# Mutating an antibody Fv against ribosome-binding factor A

Target, ribosome-binding factor A from Planctomycetota: MRRRSLQIASNIQRELQNRLARGLSDPRIKGLITVTRVELSDDLKHAKAFISVMPDQHAKLTMHGLTSATGKLRREVMDRIHIKEMPTLRFVYDEGHKAQMEVMALLEKDRQQREERQPSDAEDPEA

Starting Fv, numbered sequentially along each chain: VH: EVQLQESGPSLVKPSQTLSLTCSVTGDSMSRGFYNWIRKFPGNKLEYMGYIHGRTSHYYNPSLKSRISITRDTSKNQYYLQLNSVTTEDTATYYCARDRLRTDERYWGQGTTLTVSS VL: DVLMTQTPLSLPVSLGDQASISCRSSQSLVDSDGDTDLEWYLQKPGQSPKLLIYKASNRYSGVPDRFSGSGSGTDFTLKISRVEAEDLGVYYCFQNEFEPFTFGAGTKLELK

Predicted structure:
């Protein structure tokens, strides 16, 4: 991957994450939204923004809302960064990040279930 | 005060390329959205696209294979090119500028272009 | 594309009448910041479109207070409390939330 391509992708990711952190008013968009990475095509004309949504139950509607807002979000990002040509923007759900978050949730449930099986234990298991 | 003015031919033959210029006066071309809009006979308006910054653009999908919007910062001008025109491209063409975060809107006076053999 | 439906397409009036023009969008125009991205324009014969109302209800600078816009979501209204001769022409609603931006078909305000 070329250095220029990585720099452009990082700038888009940062500005897009900053904008999403301010919140969006579309009622379909819920949960904690993370831009996990941005990928550029070889010609630098097309960008995919990979999206994680937590909790997962909000993912489908959130992705619909983000897709509907794509043009507005692209205009806001291009107005804030300095590049020769702003790529087209497309949102893609990050299946790899979803799997990681599911593992973390299972580990937390297992920890909670161990605490429930030992409710009267005076010793703190996490010491 | 900012003013926009369209210029170009008033008549183009079918299959040729339509080329129009928007001249901006009263302000240097700054960051903003520089748009093209057209009005057909019968008063229907159609948004065509914009240019932002040096080459960042958006084109209406109905025109995307035929349209190009470019700019020349040294001349304070931006341009519309529409390839392979037909009589359905007969319209009054407007250039217009807007910016995010302001309510200011500037429109040119419009220029009527007829596509006819 | 977002469909913008204006009614009526022709609105004959007498000077001094109240006029009301409706615009309906095929989807909500509330943007990511909570603003409603709906504008109203007037185009008089031989002139370019002039902005009257932005963000559904805000009058543009220099627009008389007899013009008012209302609505949010998908259903919008432009009202003129007392029509004057200078108000005659074609009114368009316009959405600038979703690309491609789209106009209503227009409402011609004309004398009876």
């Amino acid at each position: 991957m070329r250095r220029r391509s990585l720099q452009i992708a990082s700038n888009i990711q940062r500005e897009l994450q900053n904008r999403l952190a301010r919140g969006l008013s579309d009622p379909r968009i819920k949960g904690l939204i993370t831009v996990t990475r941005v990928e550029l095509s070889d010609d630098l004309k097309h960008a995919k923004a990979f999206i994680s949504v937590m909790p997962d139950q909000h993912a489908k509607l959130t992705m619909h809302g983000l897709t509907s807002a794509t043009g507005k979000l692209r205009r806001e990002v291009m107005d804030r960064i300095h590049i020769k040509e702003m790529p087209t923007l497309r949102f893609v759900y990050d299946e790899g990040h979803k799997a990681q978050m599911e593992v973390m949730a299972l580990l937390e449930k297992d920890r909670q279930q161990r605490e429930e099986r030992q409710p009267s234990d005076a010793e703190d298991p996490e010491a | 005060e900012v003013q926009l003015q369209e210029s170009g031919p008033s008549l183009v033959k079918p299959s040729q390329t339509l080329s129009l210029t928007c001249s901006v006066t009263g302000d240097s071309m700054s960051r903003g959205f520089y748009n093209w809009i057209r009005k057909f006979p019968g008063n229907k308006l159609e948004y065509m696209g914009y240019i932002h910054g040096r080459t960042s653009h958006y084109y209406n999908p109905s025109l995307k294979s035929r349209i190009s919007i470019t700019r020349d910062t040294s001349k304070n001008q931006y341009y519309l090119q529409l390839n392979s025109v037909t009589t359905e491209d007969t319209a009054t063409y407007y250039c217009a500028r807007d910016r995010l975060r302001t309510d200011e809107r500037y429109w040119g006076q419009g220029t009527t272009l007829t596509v006819s053999s | 594309d977002v469909l913008m439906t204006q009614t009526p397409l022709s609105l004959p009036v007498s000077l001094g009448d109240q006029a009301s023009i409706s615009c309906r969008s095929s989807q909500s125009l509330v943007d990511s910041d909570g603003d409603t991205d709906l504008e109203w324009y007037l185009q008089k014969p031989g002139q370019s479109p002039k902005l009257l109302i932005y963000k559904a209800s805000n009058r543009y600078s220099g627009v008389p207070d007899r013009f008012s816009g209302s609505g949010s979501g998908t259903d919008f209204t432009l009202k003129i409390s007392r029509v004057e001769a200078e108000d005659l022409g074609v009114y368009y609603c316009f959405q600038n939330e979703f690309e491609p931006f789209t106009f209503g078909a227009g409402t011609k305000l004309e004398l009876k």

All structures and binding outcomes here were predicted by computer, and none was measured.

## Light F101L

Light Phe101, in CDR-L3, lay against target Arg75. Predicted binding deteriorated sharply after F101L, and the starting design remained the current lead.

The mutant could not be placed reliably on the target, so its contacts were unknown. An aromatic ring offers arginine a broad, flat face, which the smaller, branched leucine probably could not replace.

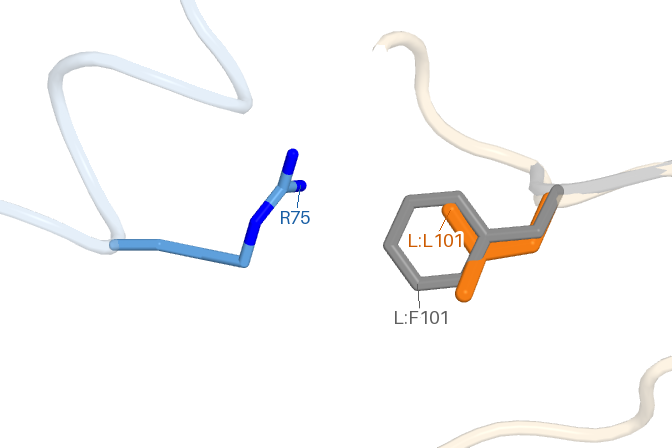
Light F101L overlaid on the earlier design's pose near target Arg75, with the old side chain gray, the new one orange and target residues blue. Dashes in these pictures mark polar contacts in a single prediction; the text follows the consensus of the predictions, so the two can differ.

## Light S32T

Light Ser32, in CDR-L1, touched target Leu24 and made a backbone-to-backbone hydrogen bond with target Ser25. When S32T was applied, predicted binding went up, and this mutant became the current lead.

Threonine kept those contacts, added hydrogen bonds to target Arg19 and Glu76, and nestled against target Lys72 and Leu73. Nearby, light Glu97 gained a salt bridge to Lys72, while light Asp31 stopped packing against it. Threonine's extra methyl group probably filled space and helped orient the hydroxyl in this partly polar, partly hydrophobic site.

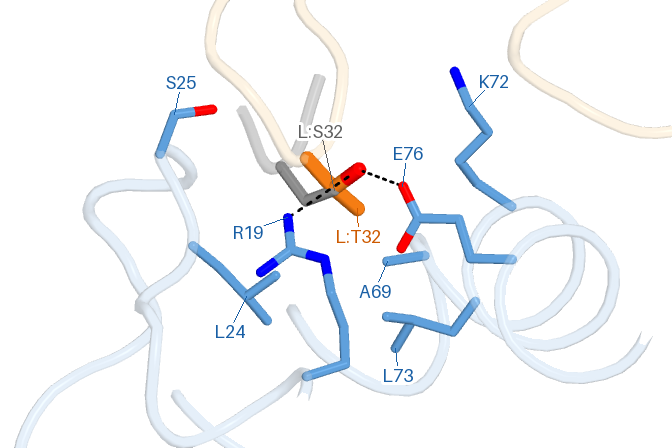
Light S32T with target Arg19, Leu24, Ser25, Ala69, Lys72, Leu73 and Glu76.

## Light E97L

Light Glu97, in CDR-L3, formed that salt bridge with target Lys72, and its backbone hydrogen-bonded to target Arg75. With E97L in place, the binder was predicted to outbind the current lead, and the mutation was carried forward.

Leucine retained the backbone bond and rested against Lys72. Lysine has a long hydrocarbon stem, and this one already had light Asp31 and Asp37 as charge partners. Covering the stem may have been worth more than supplying another carboxylate.

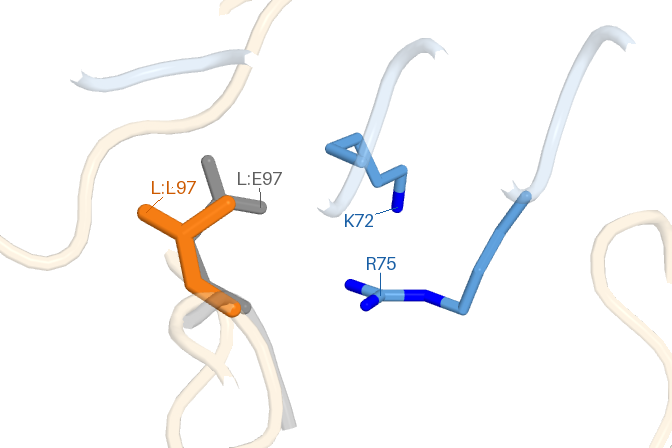
Light E97L with target Lys72 and Arg75.

## Light F101Y

F101Y added a hydroxyl to the light-chain ring that contacted target Arg75. Against the current lead, the computed outcome was strongly negative for binding, so phenylalanine stayed.

No trustworthy bound structure emerged. Since leucine had also fared badly, the site seemed to demand a particular shape as well as a ring. The hydroxyl may have lacked room or a partner.

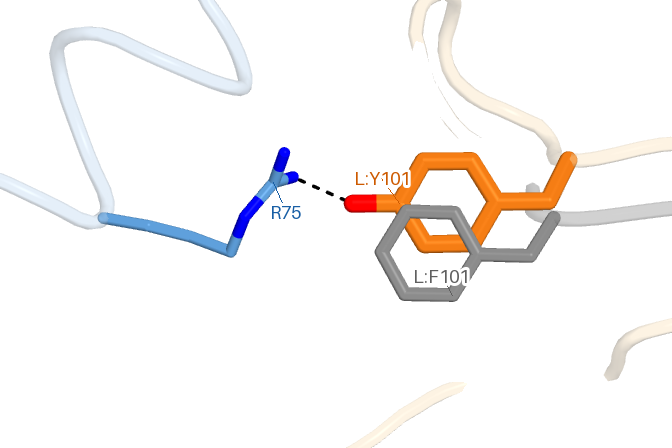
Light F101Y overlaid on the earlier design's pose near target Arg75.

## Light D31S

Light Asp31, in CDR-L1, paired its charge with target Lys72 and hydrogen-bonded through its backbone to target Ser25. D31S was a predicted loss for binding and was not kept.

Serine preserved the backbone bond but could not form the salt bridge. Heavy Leu100 also lost contact with target Asp79, and light Thr32 lost its backbone bond to target Arg19. The missing charge, these shifts, or both could have been responsible.

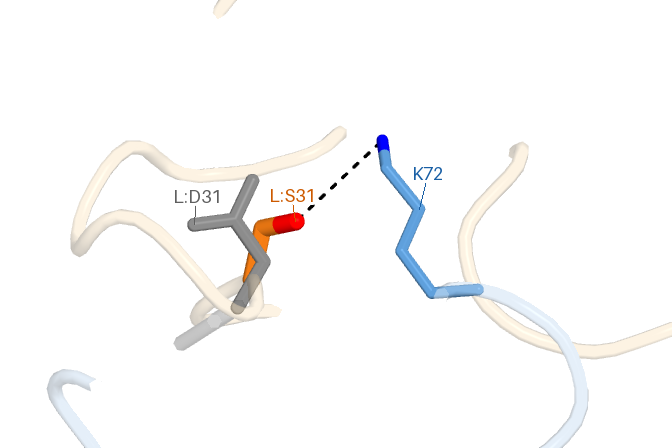
Light D31S with target Lys72.

## Heavy F33L

Heavy Phe33, in CDR-H1, sat against target Arg75 and Met78. The F33L mutant was expected to bind far more weakly than the current lead and was discarded.

Leucine only grazed those residues. Heavy Arg31 and Gly32 picked up contacts with target Asp79, and light Asp31 packed against target Lys72, but heavy Leu100 withdrew from target Glu76 and light Thr32 from Lys72. The ring's reach was probably needed to cover the arginine and methionine together.

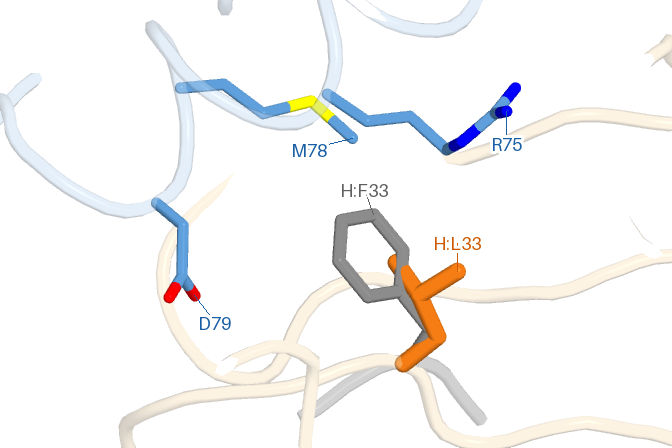
Heavy F33L with target Arg75, Met78 and Asp79.

## Light T32S

Light Thr32 touched target Leu24, Lys72 and Leu73 and hydrogen-bonded to target Arg19, Ser25 and Glu76. Predicted binding deteriorated after the reversion T32S, so threonine stayed.

Serine still bonded to Arg19 and the Ser25 backbone, but the packing and the Glu76 bond disappeared. The comparison had now run in both directions, strengthening the inference that the methyl group mattered.

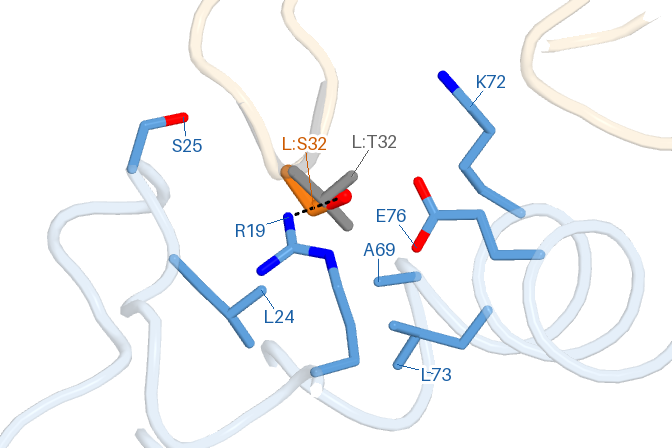
Light T32S with target Arg19, Leu24, Ser25, Ala69, Lys72, Leu73 and Glu76.

## Light D33L

Light Asp33, in CDR-L1, formed a salt bridge with target Arg19 but also lay near the negatively charged target Glu76. When D33L was applied, predicted binding fell steeply, and the current lead stood.

Leucine leaned against Arg19. Light Asp31 lost its backbone bond to target Ser25, while target Asp79 traded contacts with heavy Leu100 and Arg101 for one with heavy Phe33. Relief from repulsion apparently did not repay the loss of a small, polar residue. The exchange of acid for leucine that had helped at light position 97 did not transfer here.

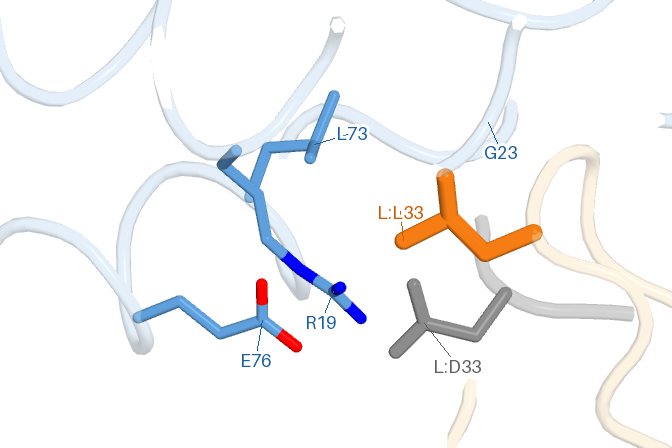
Light D33L with target Arg19, Gly23, Leu73 and Glu76, the old binder overlaid on the new pose.

## Light D31H

Light Asp31 still held target Lys72 by charge and target Ser25 through its backbone. With D31H in place, the binder was predicted to fall far short of the current lead, and aspartate was retained.

The modelled complex was too uncertain to interpret. Serine had also removed the charge, at a smaller cost, so histidine's bulk was a plausible additional problem.

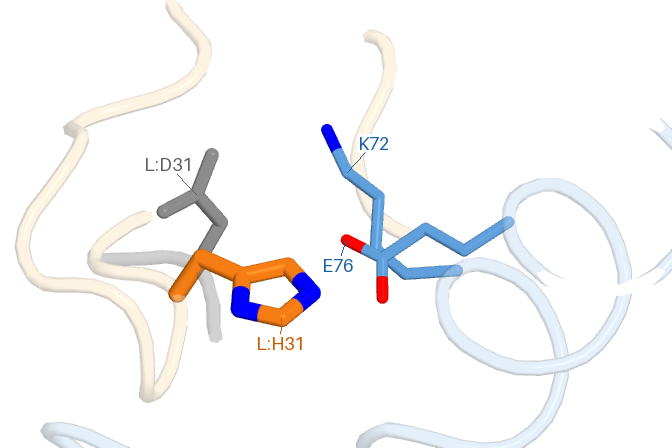
Light D31H overlaid on the earlier design's pose near target Lys72 and Glu76.

## Heavy Y50P

Heavy Tyr50, in CDR-H2, pressed against target Arg75 and Met78. Compared with the current lead, Y50P was computed to be strongly negative for binding and was dropped.

No dependable pose was found. Proline removes the aromatic ring, eliminates a backbone hydrogen-bond donor and restricts the chain's geometry. Lost packing and local distortion were both possible causes, and this mutant could not separate them.

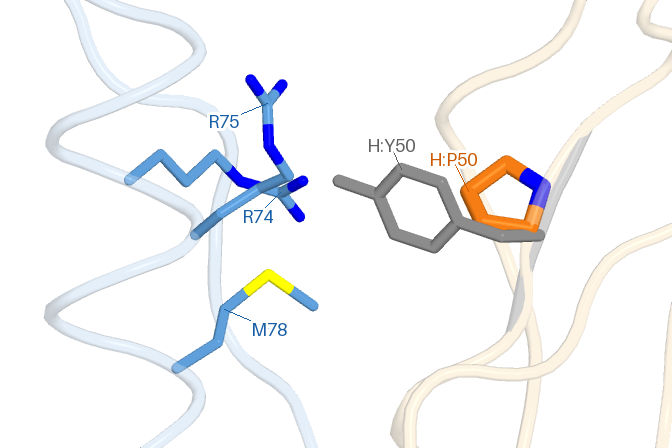
Heavy Y50P overlaid on the earlier design's pose near target Arg74, Arg75 and Met78.

## Light F101W

F101W enlarged the light-chain ring lying against target Arg75. It was a predicted loss for binding, though milder than with leucine or tyrosine, and phenylalanine remained.

Tryptophan kept the Arg75 contact, and heavy Asp98 gained a salt bridge to that arginine. Light Asp31 and Glu99 added packing against target Lys72 and Gly71, respectively, but light Thr32 lost its hold on target Lys72, Leu73 and Glu76. The larger ring may have shifted the interface at the expense of CDR-L1. The contacts did not explain why tryptophan was tolerated better than tyrosine.

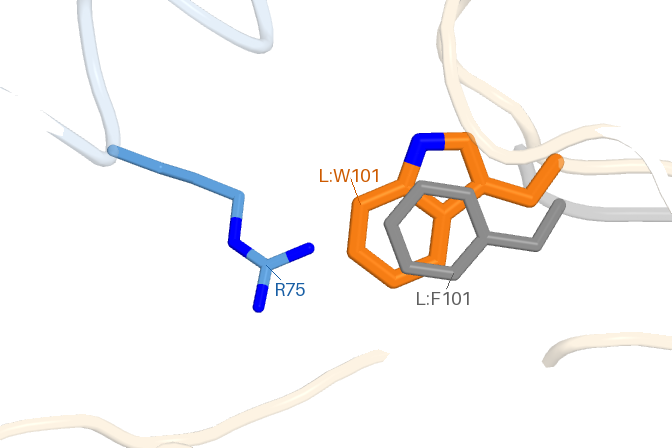
Light F101W with target Arg75.

## Heavy T55S

Heavy Thr55, in CDR-H2, touched target Met78 and hydrogen-bonded to the backbone of target Ile83, Lys84 and Met86. The T55S mutant was expected to bind more strongly than the current lead and took its place.

Serine kept the Met78 contact and the Ile83 bond but lost the other bonds, while heavy Phe33 gained contact with target Asp79. These changes did not clearly account for the improvement. Perhaps the smaller side chain fitted more easily beside the target loop.

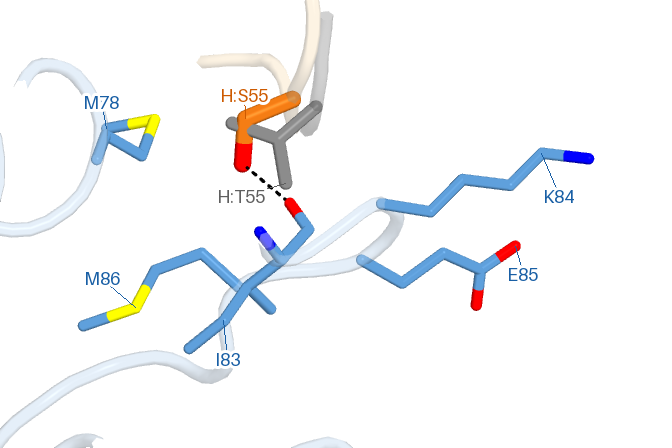
Heavy T55S with target Met78, Ile83, Lys84, Glu85 and Met86.

## Heavy R54E

Heavy Arg54, in CDR-H2, hydrogen-bonded to the backbone of target Asp79. Predicted binding improved after the charge reversal R54E, which joined the current lead.

Glutamate lay against target Lys84. Heavy Ser55 gained a backbone-to-backbone bond with that lysine, and heavy Tyr50 and His57 formed hydrogen bonds to target Arg74. In exchange, heavy Phe33 and His52 stopped packing against Asp79, and Ser55 left target Met78. A negative charge probably suited the lysine's surroundings and let the loop resettle, although no salt bridge was modelled there.

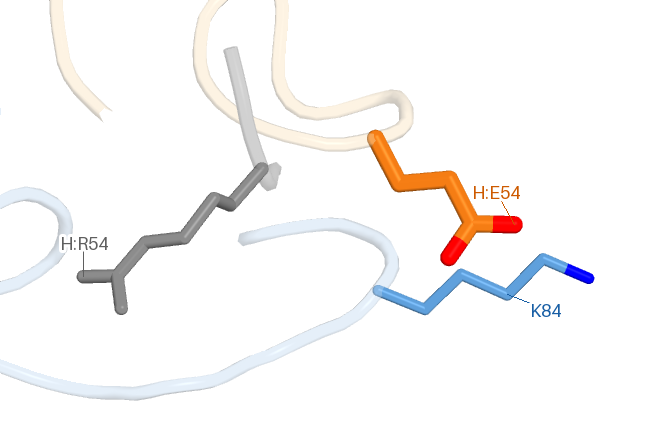
Heavy R54E with target Lys84, the old binder overlaid on the new pose.

## Light V30L

Light Val30, in CDR-L1, only brushed target Ser25. When V30L was applied, predicted binding stayed about level, and valine was kept.

Leucine made fuller contact with Ser25, but light Asp31 lost its backbone bond to the same residue. The two effects may have cancelled.

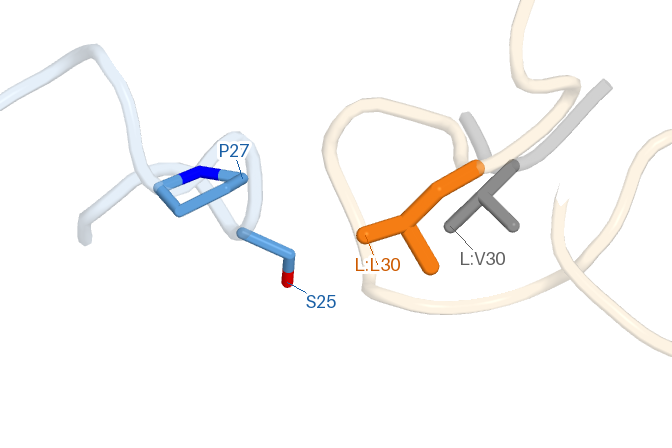
Light V30L with target Ser25 and Pro27.

## Light D31S with heavy Glu54 and Ser55

In this background, light Asp31 again paired with target Lys72 and bonded through its backbone to target Ser25. With D31S in place, the binder was predicted to roughly match the current lead, which was left unchanged.

Serine kept the backbone bond and lost the salt bridge. Light Asp33 also moved away from both target Arg19 and Glu76, shedding an attraction and a repulsion. The same mutation had been unfavorable earlier, so the value of Asp31's charge seemed to depend on context. The contacts did not reveal why.

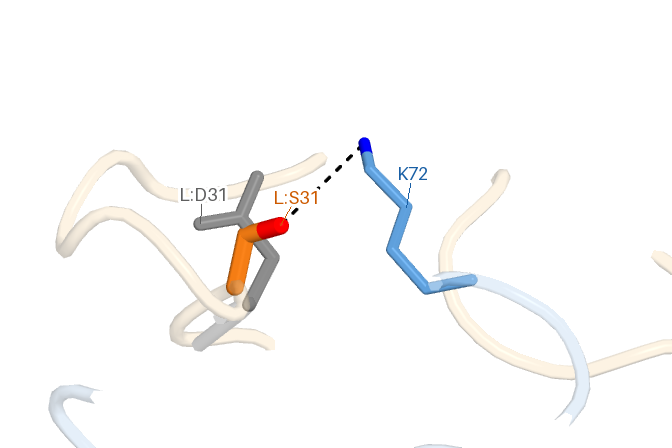
Light D31S with target Lys72.

## The final design

The best design combined light S32T and E97L with heavy T55S and R54E. It was predicted to bind far better than the starting Fv, with a confidently modelled interface.

Final sequences: VH: EVQLQESGPSLVKPSQTLSLTCSVTGDSMSRGFYNWIRKFPGNKLEYMGYIHGESSHYYNPSLKSRISITRDTSKNQYYLQLNSVTTEDTATYYCARDRLRTDERYWGQGTTLTVSS VL: DVLMTQTPLSLPVSLGDQASISCRSSQSLVDTDGDTDLEWYLQKPGQSPKLLIYKASNRYSGVPDRFSGSGSGTDFTLKISRVEAEDLGVYYCFQNLFEPFTFGAGTKLELK

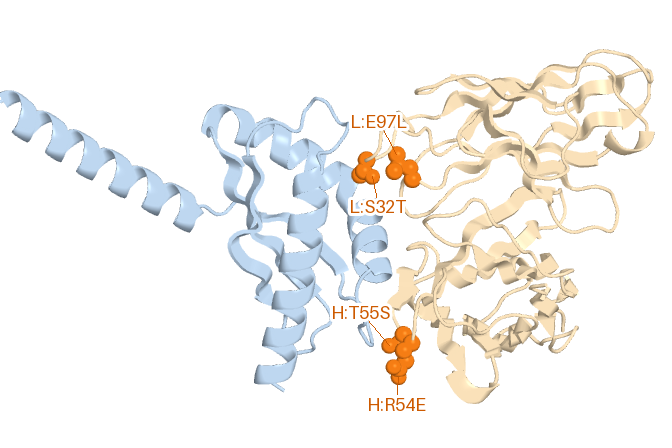
The final complex, with the target pale blue, the binder pale orange and side chains that differ from the start as orange spheres.

## What this target wants from a binder

The predictions favored aromatic cover for the target's helical Arg75 and Met78: phenylalanine at heavy 33 and light 101, and tyrosine at heavy 50, where only proline was tried instead. Light Glu99 supplied a charge partner for Arg75.

Around target Arg19, Leu24 and Lys72, they favored mixed chemistry: threonine at light 32 for both packing and hydrogen bonds, aspartate at light 33 facing the arginine, and leucine at light 97 against the lysine. Light 31 was best kept small, with aspartate the safer choice. Beside target Lys84, they favored glutamate at heavy 54 and serine at heavy 55.

The predictions argued against shrinking the aromatic residues, enlarging light Phe101, putting histidine at light 31 or proline at heavy 50, and replacing light Asp33 with leucine merely to escape a nearby like charge.